# Nanobody substitutions against a Xanthomonadaceae EF-Tu C-terminal domain

The site posed a problem of mixed chemistry: acidic side chains lay among aromatic and aliphatic ones, along strands and the loops beside them. A binder had to cover greasy surface while accommodating charges and backbone polar groups. The target was a Xanthomonadaceae protein containing a translation elongation factor EFTu/EF1A C-terminal domain, and the binder was a nanobody.

Target sequence: MNPDVAIEVRFKTPDEGGRTKSIKAQTYSCPMLIDEEGYDCRLLLKGDEILLGERYVIDVKFMNADLVLPKLFVDKAISLWEGKIIATGRILRIYS

Starting nanobody: QVQLQESGGGLVQAGESLRLSCAASGGTFRIATMGWFRQAPGKEREFVASIDWSRGTTYAMDFVKGRFTISRDNSKNTLYLQMNSLKPEDTAVYYCAAIVVTLVGGYRIFKLYWGQGTQVTVSS

Predicted starting complex, target first:
């Protein structure tokens, strides 16, 4: 699967209103919020464990890349949402 | 397009109760989630509680569990927050938020809307 962007992102701790457990999976699907609009995306975790409160660089694939990519640029602020904001970060790289 | 109107804020004494309401309107829309956030002076806006609109599943921060109850009325597109046993540290502007789903080109697009906020002040 070829990613569309890389993000630098931090998942919120439970005390910050985030998830209660870390994530260990090949992929993780959730909407990404960009300028208060959410777009379905898939985080390519490759089996790594993502600890809450720590920063990671994660490759991302969008379900609707043609609608999303024109809104993005390096350093663009983003959030991840799963019933609530669970992570915040920025676009680190856009793959062409 | 979606408008959120909060009501029910005010000045109360510690230990008293308030009930906040938030009505969503503005044409045809489908609510995915609604919730409450609050912002005290000099602090960042913080999540309080939310409810999955279709399933009714709720999420709430530990600092309000047992005191605050989130609920909704699907027929009125209205969100509620019952706040009991209020403390001075609950003093904040309370914001209603909604995530609404639409389809564009067959894909789901989620849009976050905010209300204007309602002041809650709890005196000792």
């Amino acid at each position: 699967m070829n990613p569309d962007v890389a993000i630098e992102v931090r998942f919120k701790t439970p005390d910050e209103g985030g998830r209660t457990k870390s994530i260990k999976a090949q992929t993780y699907s959730c909407p990404m919020l960009i300028d208060e609009e959410g777009y379905d995306c898939r985080l390519l975790l490759k089996g790594d464990e993502i600890l809450l409160g720590e920063r990671y660089v994660i490759d991302v694939k969008f379900m609707n890349a043609d609608l999303v990519l024109p809104k993005l640029f390096v350093d663009k602020a983003i959030s991840l949402w799963e019933g609530k904001i669970i992570a915040t970060g920025r676009i680190l790289r856009i793959y062409s | 397009q979606v408008q959120l109107q909060e009501s029910g804020g005010g000045l109360v004494q510690a230990g008293e109760s308030l009930r906040l309401s938030c009505a969503a309107s503005g044409g045809t829309f489908r609510i995915a989630t609604m919730g409450w956030f609050r912002q005290a002076p000099g602090k960042e806006r913080e999540f309080v509680a939310s409810i999955d609109w279709s399933r009714g599943t709720t999420y709430a921060m530990d600092f309000v569990k047992g005191r605050f109850t989130i609920s909704r009325d699907n027929s009125k597109n209205t969100l509620y927050l019952q706040m009991n046993s209020l403390k001075p540290e609950d003093t904040a502007v309370y914001y209603c938020a909604a995530i609404v789903v639409t389809l564009v080109g067959g894909y789901r697009i989620f849009k976050l809307y905010w209300g204007q906020g309602t002041q809650v002040t709890v005196s000792s």

All structures and outcomes were computed, with nothing measured in a laboratory. Each candidate was compared with the parent sequence, meaning the best design up to that point. Substitutions always refer to the binder, and numbering is sequential along each chain rather than by an antibody scheme.

## 1. S50R and I109Y

After S50R and I109Y, the binder was predicted to bind far more loosely. In the parent sequence, S50 in CDR2 had grazed target G83, and I109 in CDR3 had packed against target Y39. The candidate had no reliable pose and was dropped. Either larger side chain might have crowded the interface.

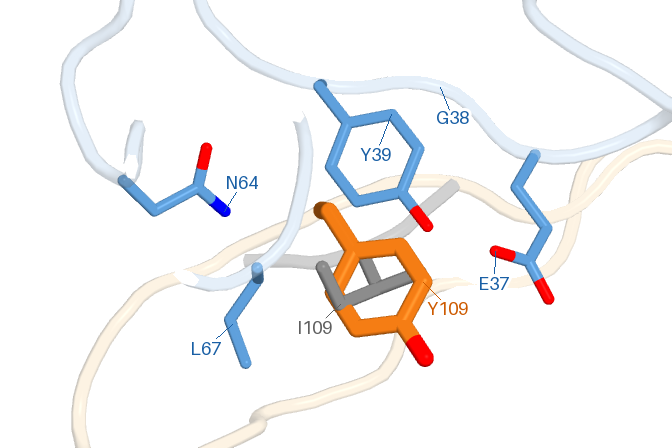
I109Y near target G38, Y39, N64 and L67, with the old side chain gray, the new one orange and target residues blue. The close-ups each come from a single predicted structure, whose polar contacts are dashed; the text follows the consensus of the predictions, so the two can differ.

## 2. Y107R, R108K and K111P

Together, Y107R, R108K and K111P greatly destabilized the modelled complex. In CDR3, Y107 had rested on target M63 and N64, R108 had formed a salt bridge with target D40, and K111 had lain against target E37. No dependable pose emerged, so the loss could not be traced to one substitution. None was kept.

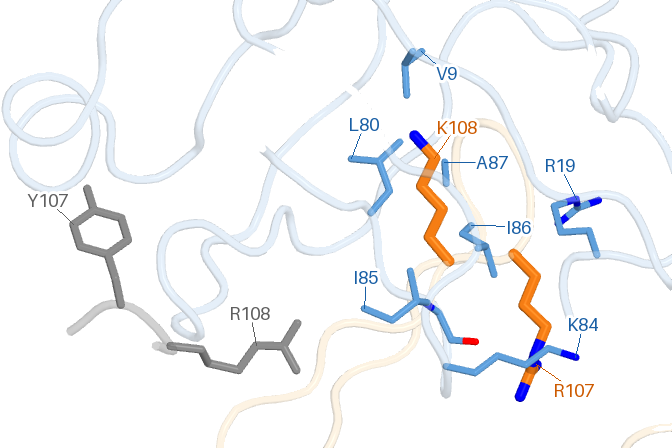
Y107R and R108K laid onto the parent's pose, with target residues including R19, E82, K84 and I85.

## 3. T33W and K111R

T33W with K111R left the predicted hold on the target about as it was. CDR1 position 33 traded packing on target W81 for packing on target G83, while R111 stayed against target E37 and added a salt bridge to it. The new charge pair brought no net gain in this combination, and the parent sequence stood.

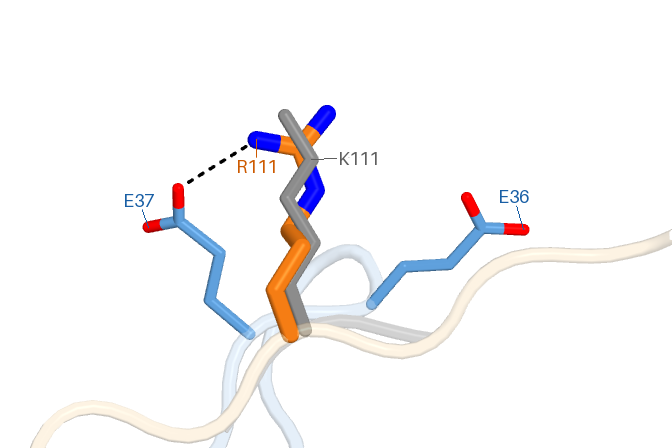
K111R beside target E36 and E37.

## 4. R108M

With R108M alone, the complex was expected to form far less readily. Methionine is long and flexible but uncharged, so it could not replace arginine's salt bridge to target D40. The candidate lacked a credible pose and was discarded, suggesting that this charge pair anchored CDR3.

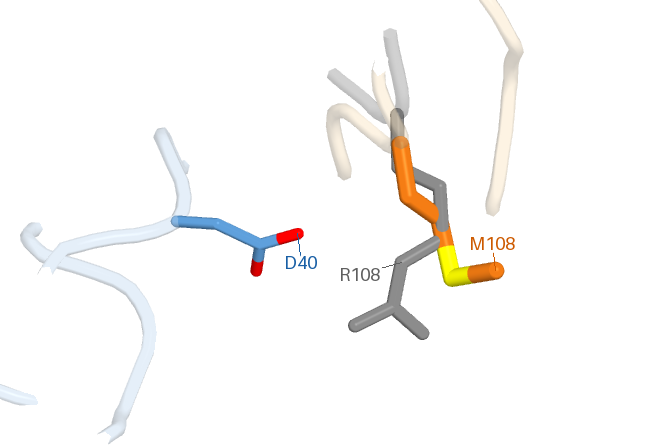
R108M beside target D40.

## 5. I99L and I109V

Carrying I99L and I109V, the modelled complex appeared far more stable than the parent's. Both CDR3 positions kept their partners, L99 on target W81 and V109 on target Y39. Nearby, binder R108 gained packing on target D40 and binder L112 on target W81, while binder K111 lost its packing on target E37.

Small changes in hydrophobic shape may have let the loop seat better, though neither was tested alone. This candidate became the parent sequence.

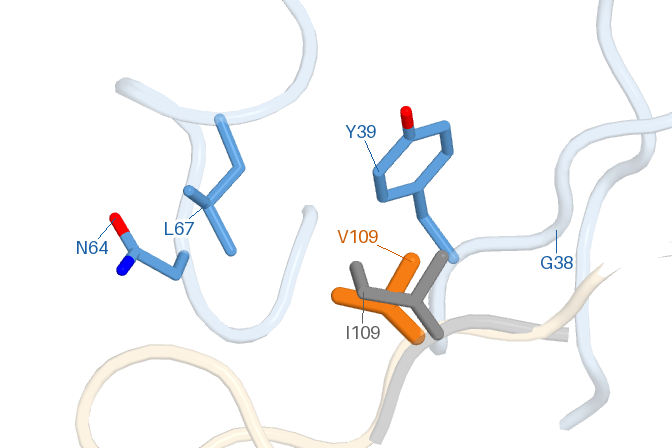
I109V among target G38, Y39, N64 and L67.

## 6. S50R, R108E and F110T

The predicted effect of S50R, R108E and F110T on affinity was severely detrimental. Binder S50 had hydrogen-bonded to the backbone of target G83, R108 had paired with target D40, and F110 in CDR3 had covered target P31, G38 and D40. No trustworthy pose remained, and the candidate was dropped. Placing glutamate opposite an aspartate was one plausible cause, and losing the aromatic ring another.

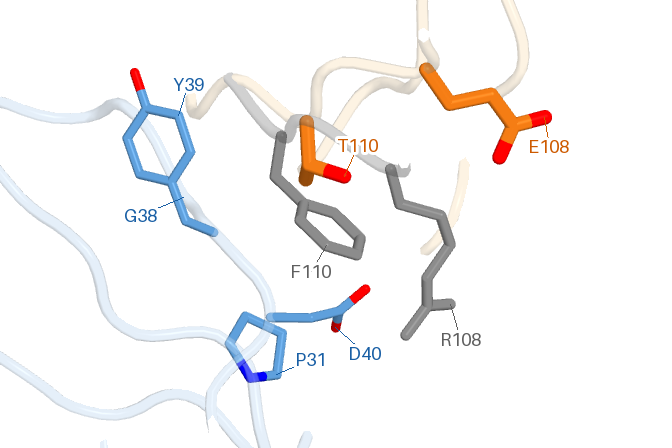
F110T and R108E laid onto the parent's pose, near target P31, G38, Y39 and D40.

## 7. F110Y

After F110Y, the binder was predicted to bind about as before. Tyrosine preserved the packing on target P31, G38 and D40 and the backbone-to-backbone hydrogen bond with G38, and it added a hydrogen bond to D40. That bond may only have repaid the cost of taking a hydroxyl out of water. The parent sequence was retained.

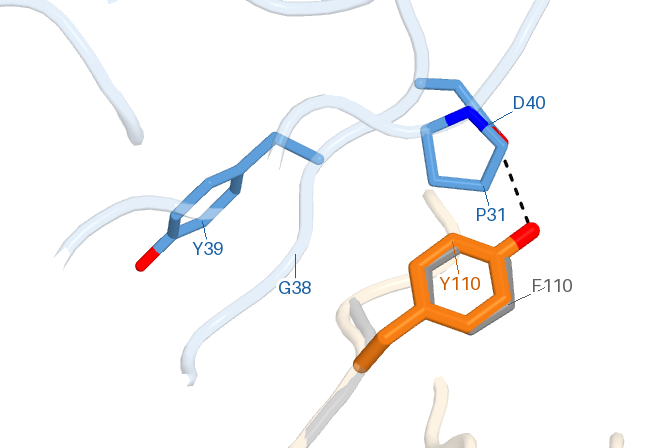
F110Y against target P31, G38, Y39 and D40.

## 8. W53L

W53L stabilized the computed complex. Neither tryptophan nor leucine at this CDR2 position made a steady contact with the target, so the contacts did not explain the gain. The substitution was carried forward.

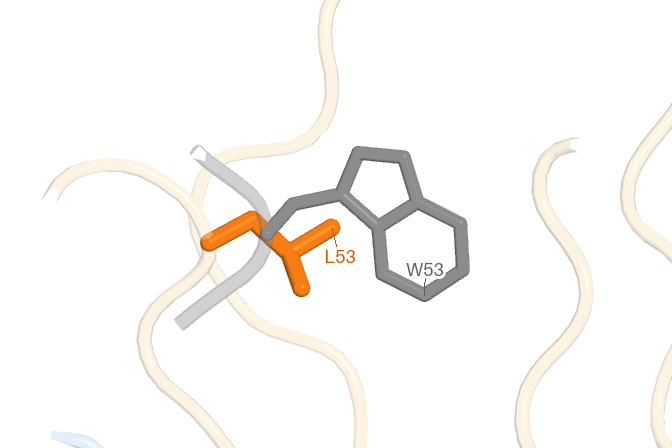
W53L, with no target residue close enough to be drawn.

## 9. T33S, Y59S and Y107A

T33S, Y59S and Y107A left the predicted hold looser. Binder T33 had hydrogen-bonded to target W81 and packed on W81 and G83, whereas serine only brushed them. In CDR2, Y59 had covered target G83 and K84, but serine merely grazed K84. A107 kept target N64 and lost M63.

Binder F37 gained packing on target K84, while binder L112 lost its packing and W114 its hydrogen bond to target E36. The smaller side chains probably buried too little surface, and they were not kept.

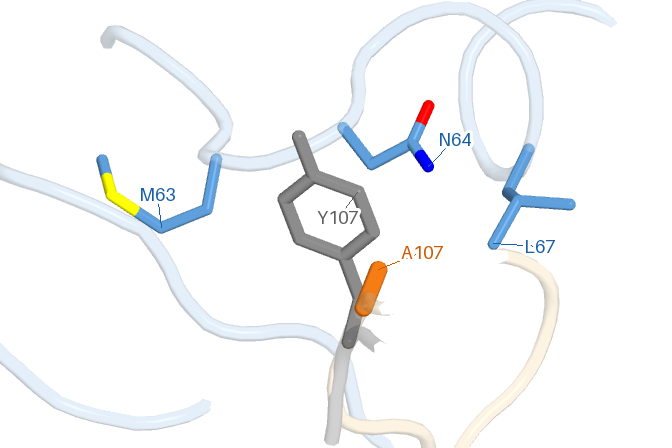
Y107A near target M63, N64 and L67.

## 10. A32N, T102Y and F110Y

With A32N, T102Y and F110Y, the complex was expected to form more readily. N32 in CDR1 made a glancing contact with target W81 that alanine had lacked, CDR3 position 102 had no steady contact before or after, and Y110 again hydrogen-bonded to target D40.

Since F110Y alone had been neutral in an earlier parent, the gain may have involved the other two substitutions, though their contacts offered little explanation. All three entered the parent sequence.

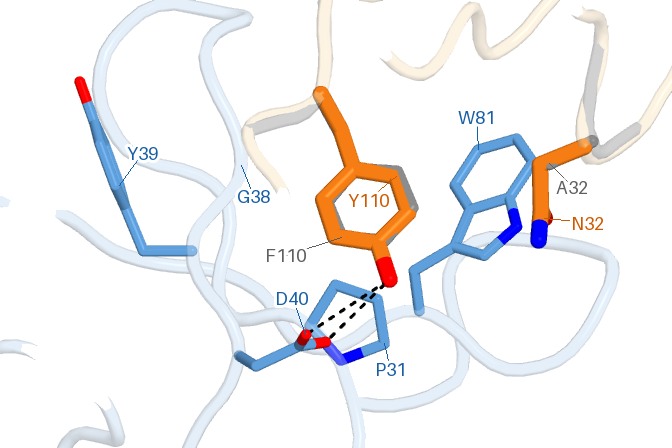
F110Y and A32N with target P31, G38, Y39, D40 and W81.

## 11. S50E, R108H and Y110L

Carrying S50E, R108H and Y110L, the complex was predicted to be far less stable. The replaced residues had supplied a hydrogen bond to the backbone of target G83, the salt bridge to target D40, and aromatic packing over target P31 and G38. Histidine, shorter than arginine and mostly neutral, was probably a poor partner for D40, but no reliable pose was available to show this. The candidate was set aside.

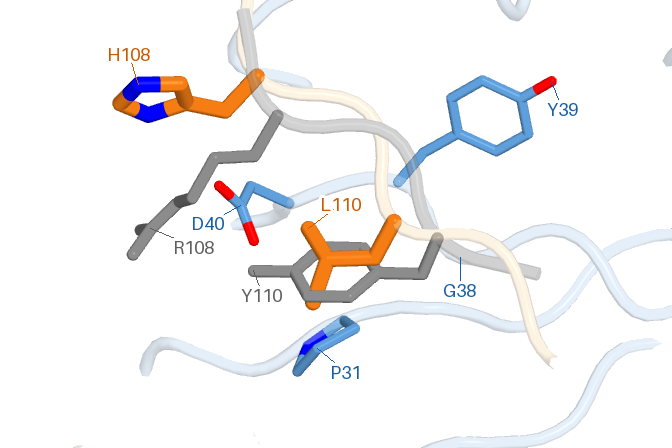
Y110L and R108H near target P31, G38, Y39 and D40.

## 12. N32R, T33S and V109I

The expected effect of N32R, T33S and V109I on affinity was strongly detrimental. Binder position 32 shifted its light contact from target W81 to P31. S33 kept the hydrogen bond to W81 but lost threonine's packing on target W81 and G83, and I109 still lay on target Y39. The missing methyl group at 33 or the reversal of V109, part of an earlier gain, could have contributed. None was adopted.

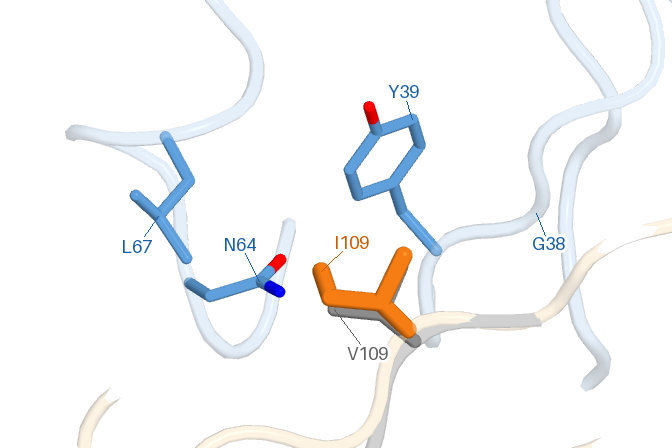
V109I among target G38, Y39, N64 and L67.

## 13. N32I, T33V and Y107W

After N32I, T33V and Y107W, the modelled binder bound much more loosely. I32 made no steady contact, and V33, lacking a hydroxyl, retained target G83 but lost both the hydrogen bond and the packing with W81. Binder L99 also came off W81.

W107 reached target L67 as well as M63 and N64, and binder Y110 and L112 gained target Y39 and L33, respectively. These additions apparently could not offset the losses around W81, and the parent sequence stood.

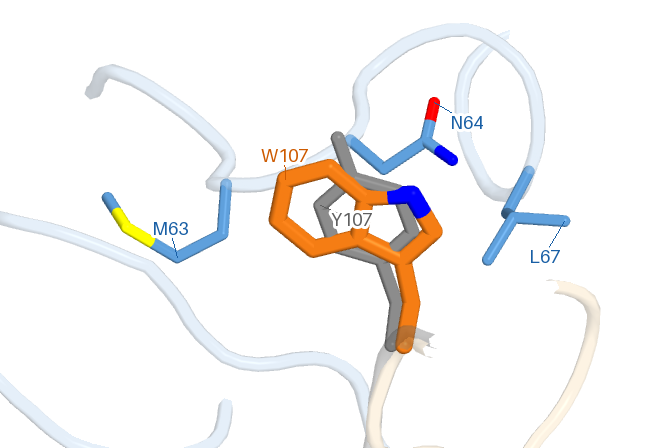
Y107W near target M63, N64 and L67.

## 14. R108S, Y110D and K111H

R108S, Y110D and K111H sharply destabilized the predicted complex. Binder R108 and Y110 had both bonded to target D40, whereas K111 had only skimmed target E36 and E37. No convincing pose was found, and the candidate was dropped. Removing positive charge and adding a carboxylate probably suited this acidic stretch poorly.

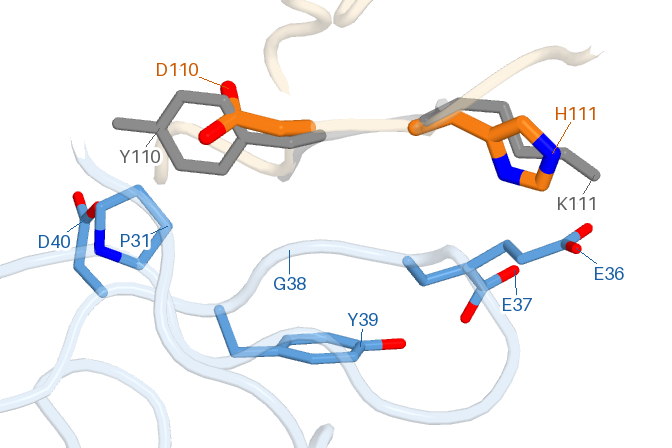
Y110D and K111H along target P31 and E36 through D40.

## 15. K111R

K111R left the computed hold essentially as it was. Arginine, like lysine, only skimmed target E36 and E37, and the salt bridge seen in candidate 3 did not recur. Either basic residue seemed acceptable here, and lysine stayed.

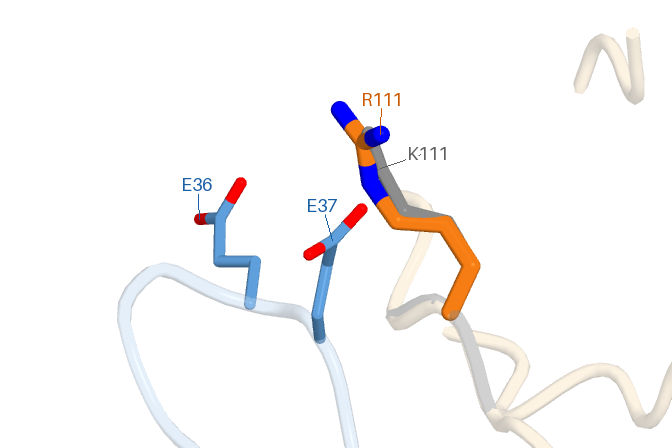
K111R beside target E36 and E37.

## 16. S50M

With S50M, the complex was predicted to form far less readily. Methionine packed on target G83 but gave up serine's hydrogen bond to its backbone. Binder T33 also lost its hydrogen bond to target W81, Y59 its packing on target G83, and framework M61 its packing on target D15.

The longer side chain probably pushed this face of the binder away, consistent with the losses in candidates carrying arginine or glutamate here. Serine was retained.

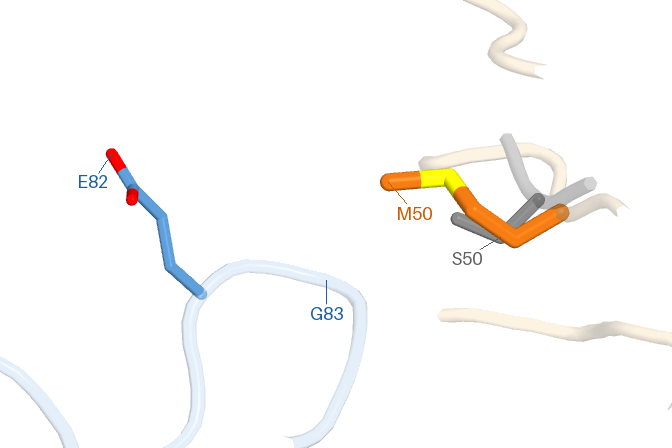
S50M beside target E82 and G83.

## What the predictions favored

Candidate 10 was the best design overall, with a confidently modelled interface and far better predicted binding than the start. It carried A32N, W53L, I99L, T102Y, I109V and F110Y.

Final nanobody: QVQLQESGGGLVQAGESLRLSCAASGGTFRINTMGWFRQAPGKEREFVASIDLSRGTTYAMDFVKGRFTISRDNSKNTLYLQMNSLKPEDTAVYYCAALVVYLVGGYRVYKLYWGQGTQVTVSS

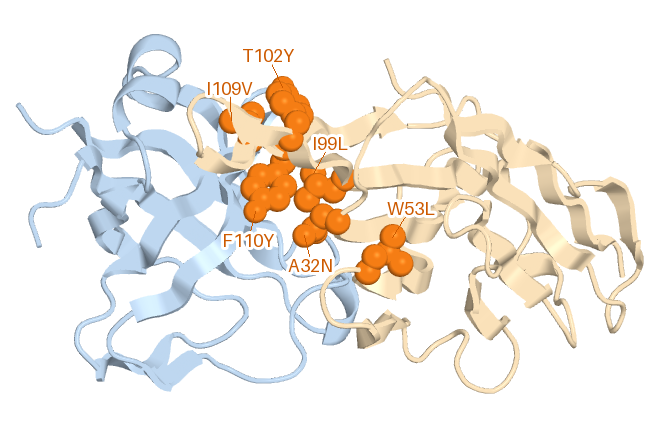
The final complex, with the target pale blue, the binder pale orange and side chains that differ from the start as orange spheres.

Along the target's acidic stretch, the predictions favored arginine at binder 108 to pair with D40, and phenylalanine or tyrosine at 110 over P31 and G38. The backbones of binder 110 and 112 hydrogen-bonded to target G38 and E36. Leucine at 99 and valine at 109, favored as a pair, packed on target W81 and Y39, and tyrosine at 107 covered target M63 and N64.

Around target W81, G83 and K84, they favored a small hydroxyl-bearing serine at binder 50, supported by Y59 and framework F47. Threonine at 33 offered both packing and a hydrogen bond, although tryptophan was tolerated in one early combination. Leucine was preferred to tryptophan at 53 without any steady contact.

The clearest changes to avoid were removing the charge at binder 108 and lengthening the side chain at 50. Non-aromatic residues at 110, serine or valine at 33, and trimming the tyrosines at 59 and 107 were also disfavored, though only tested alongside other substitutions.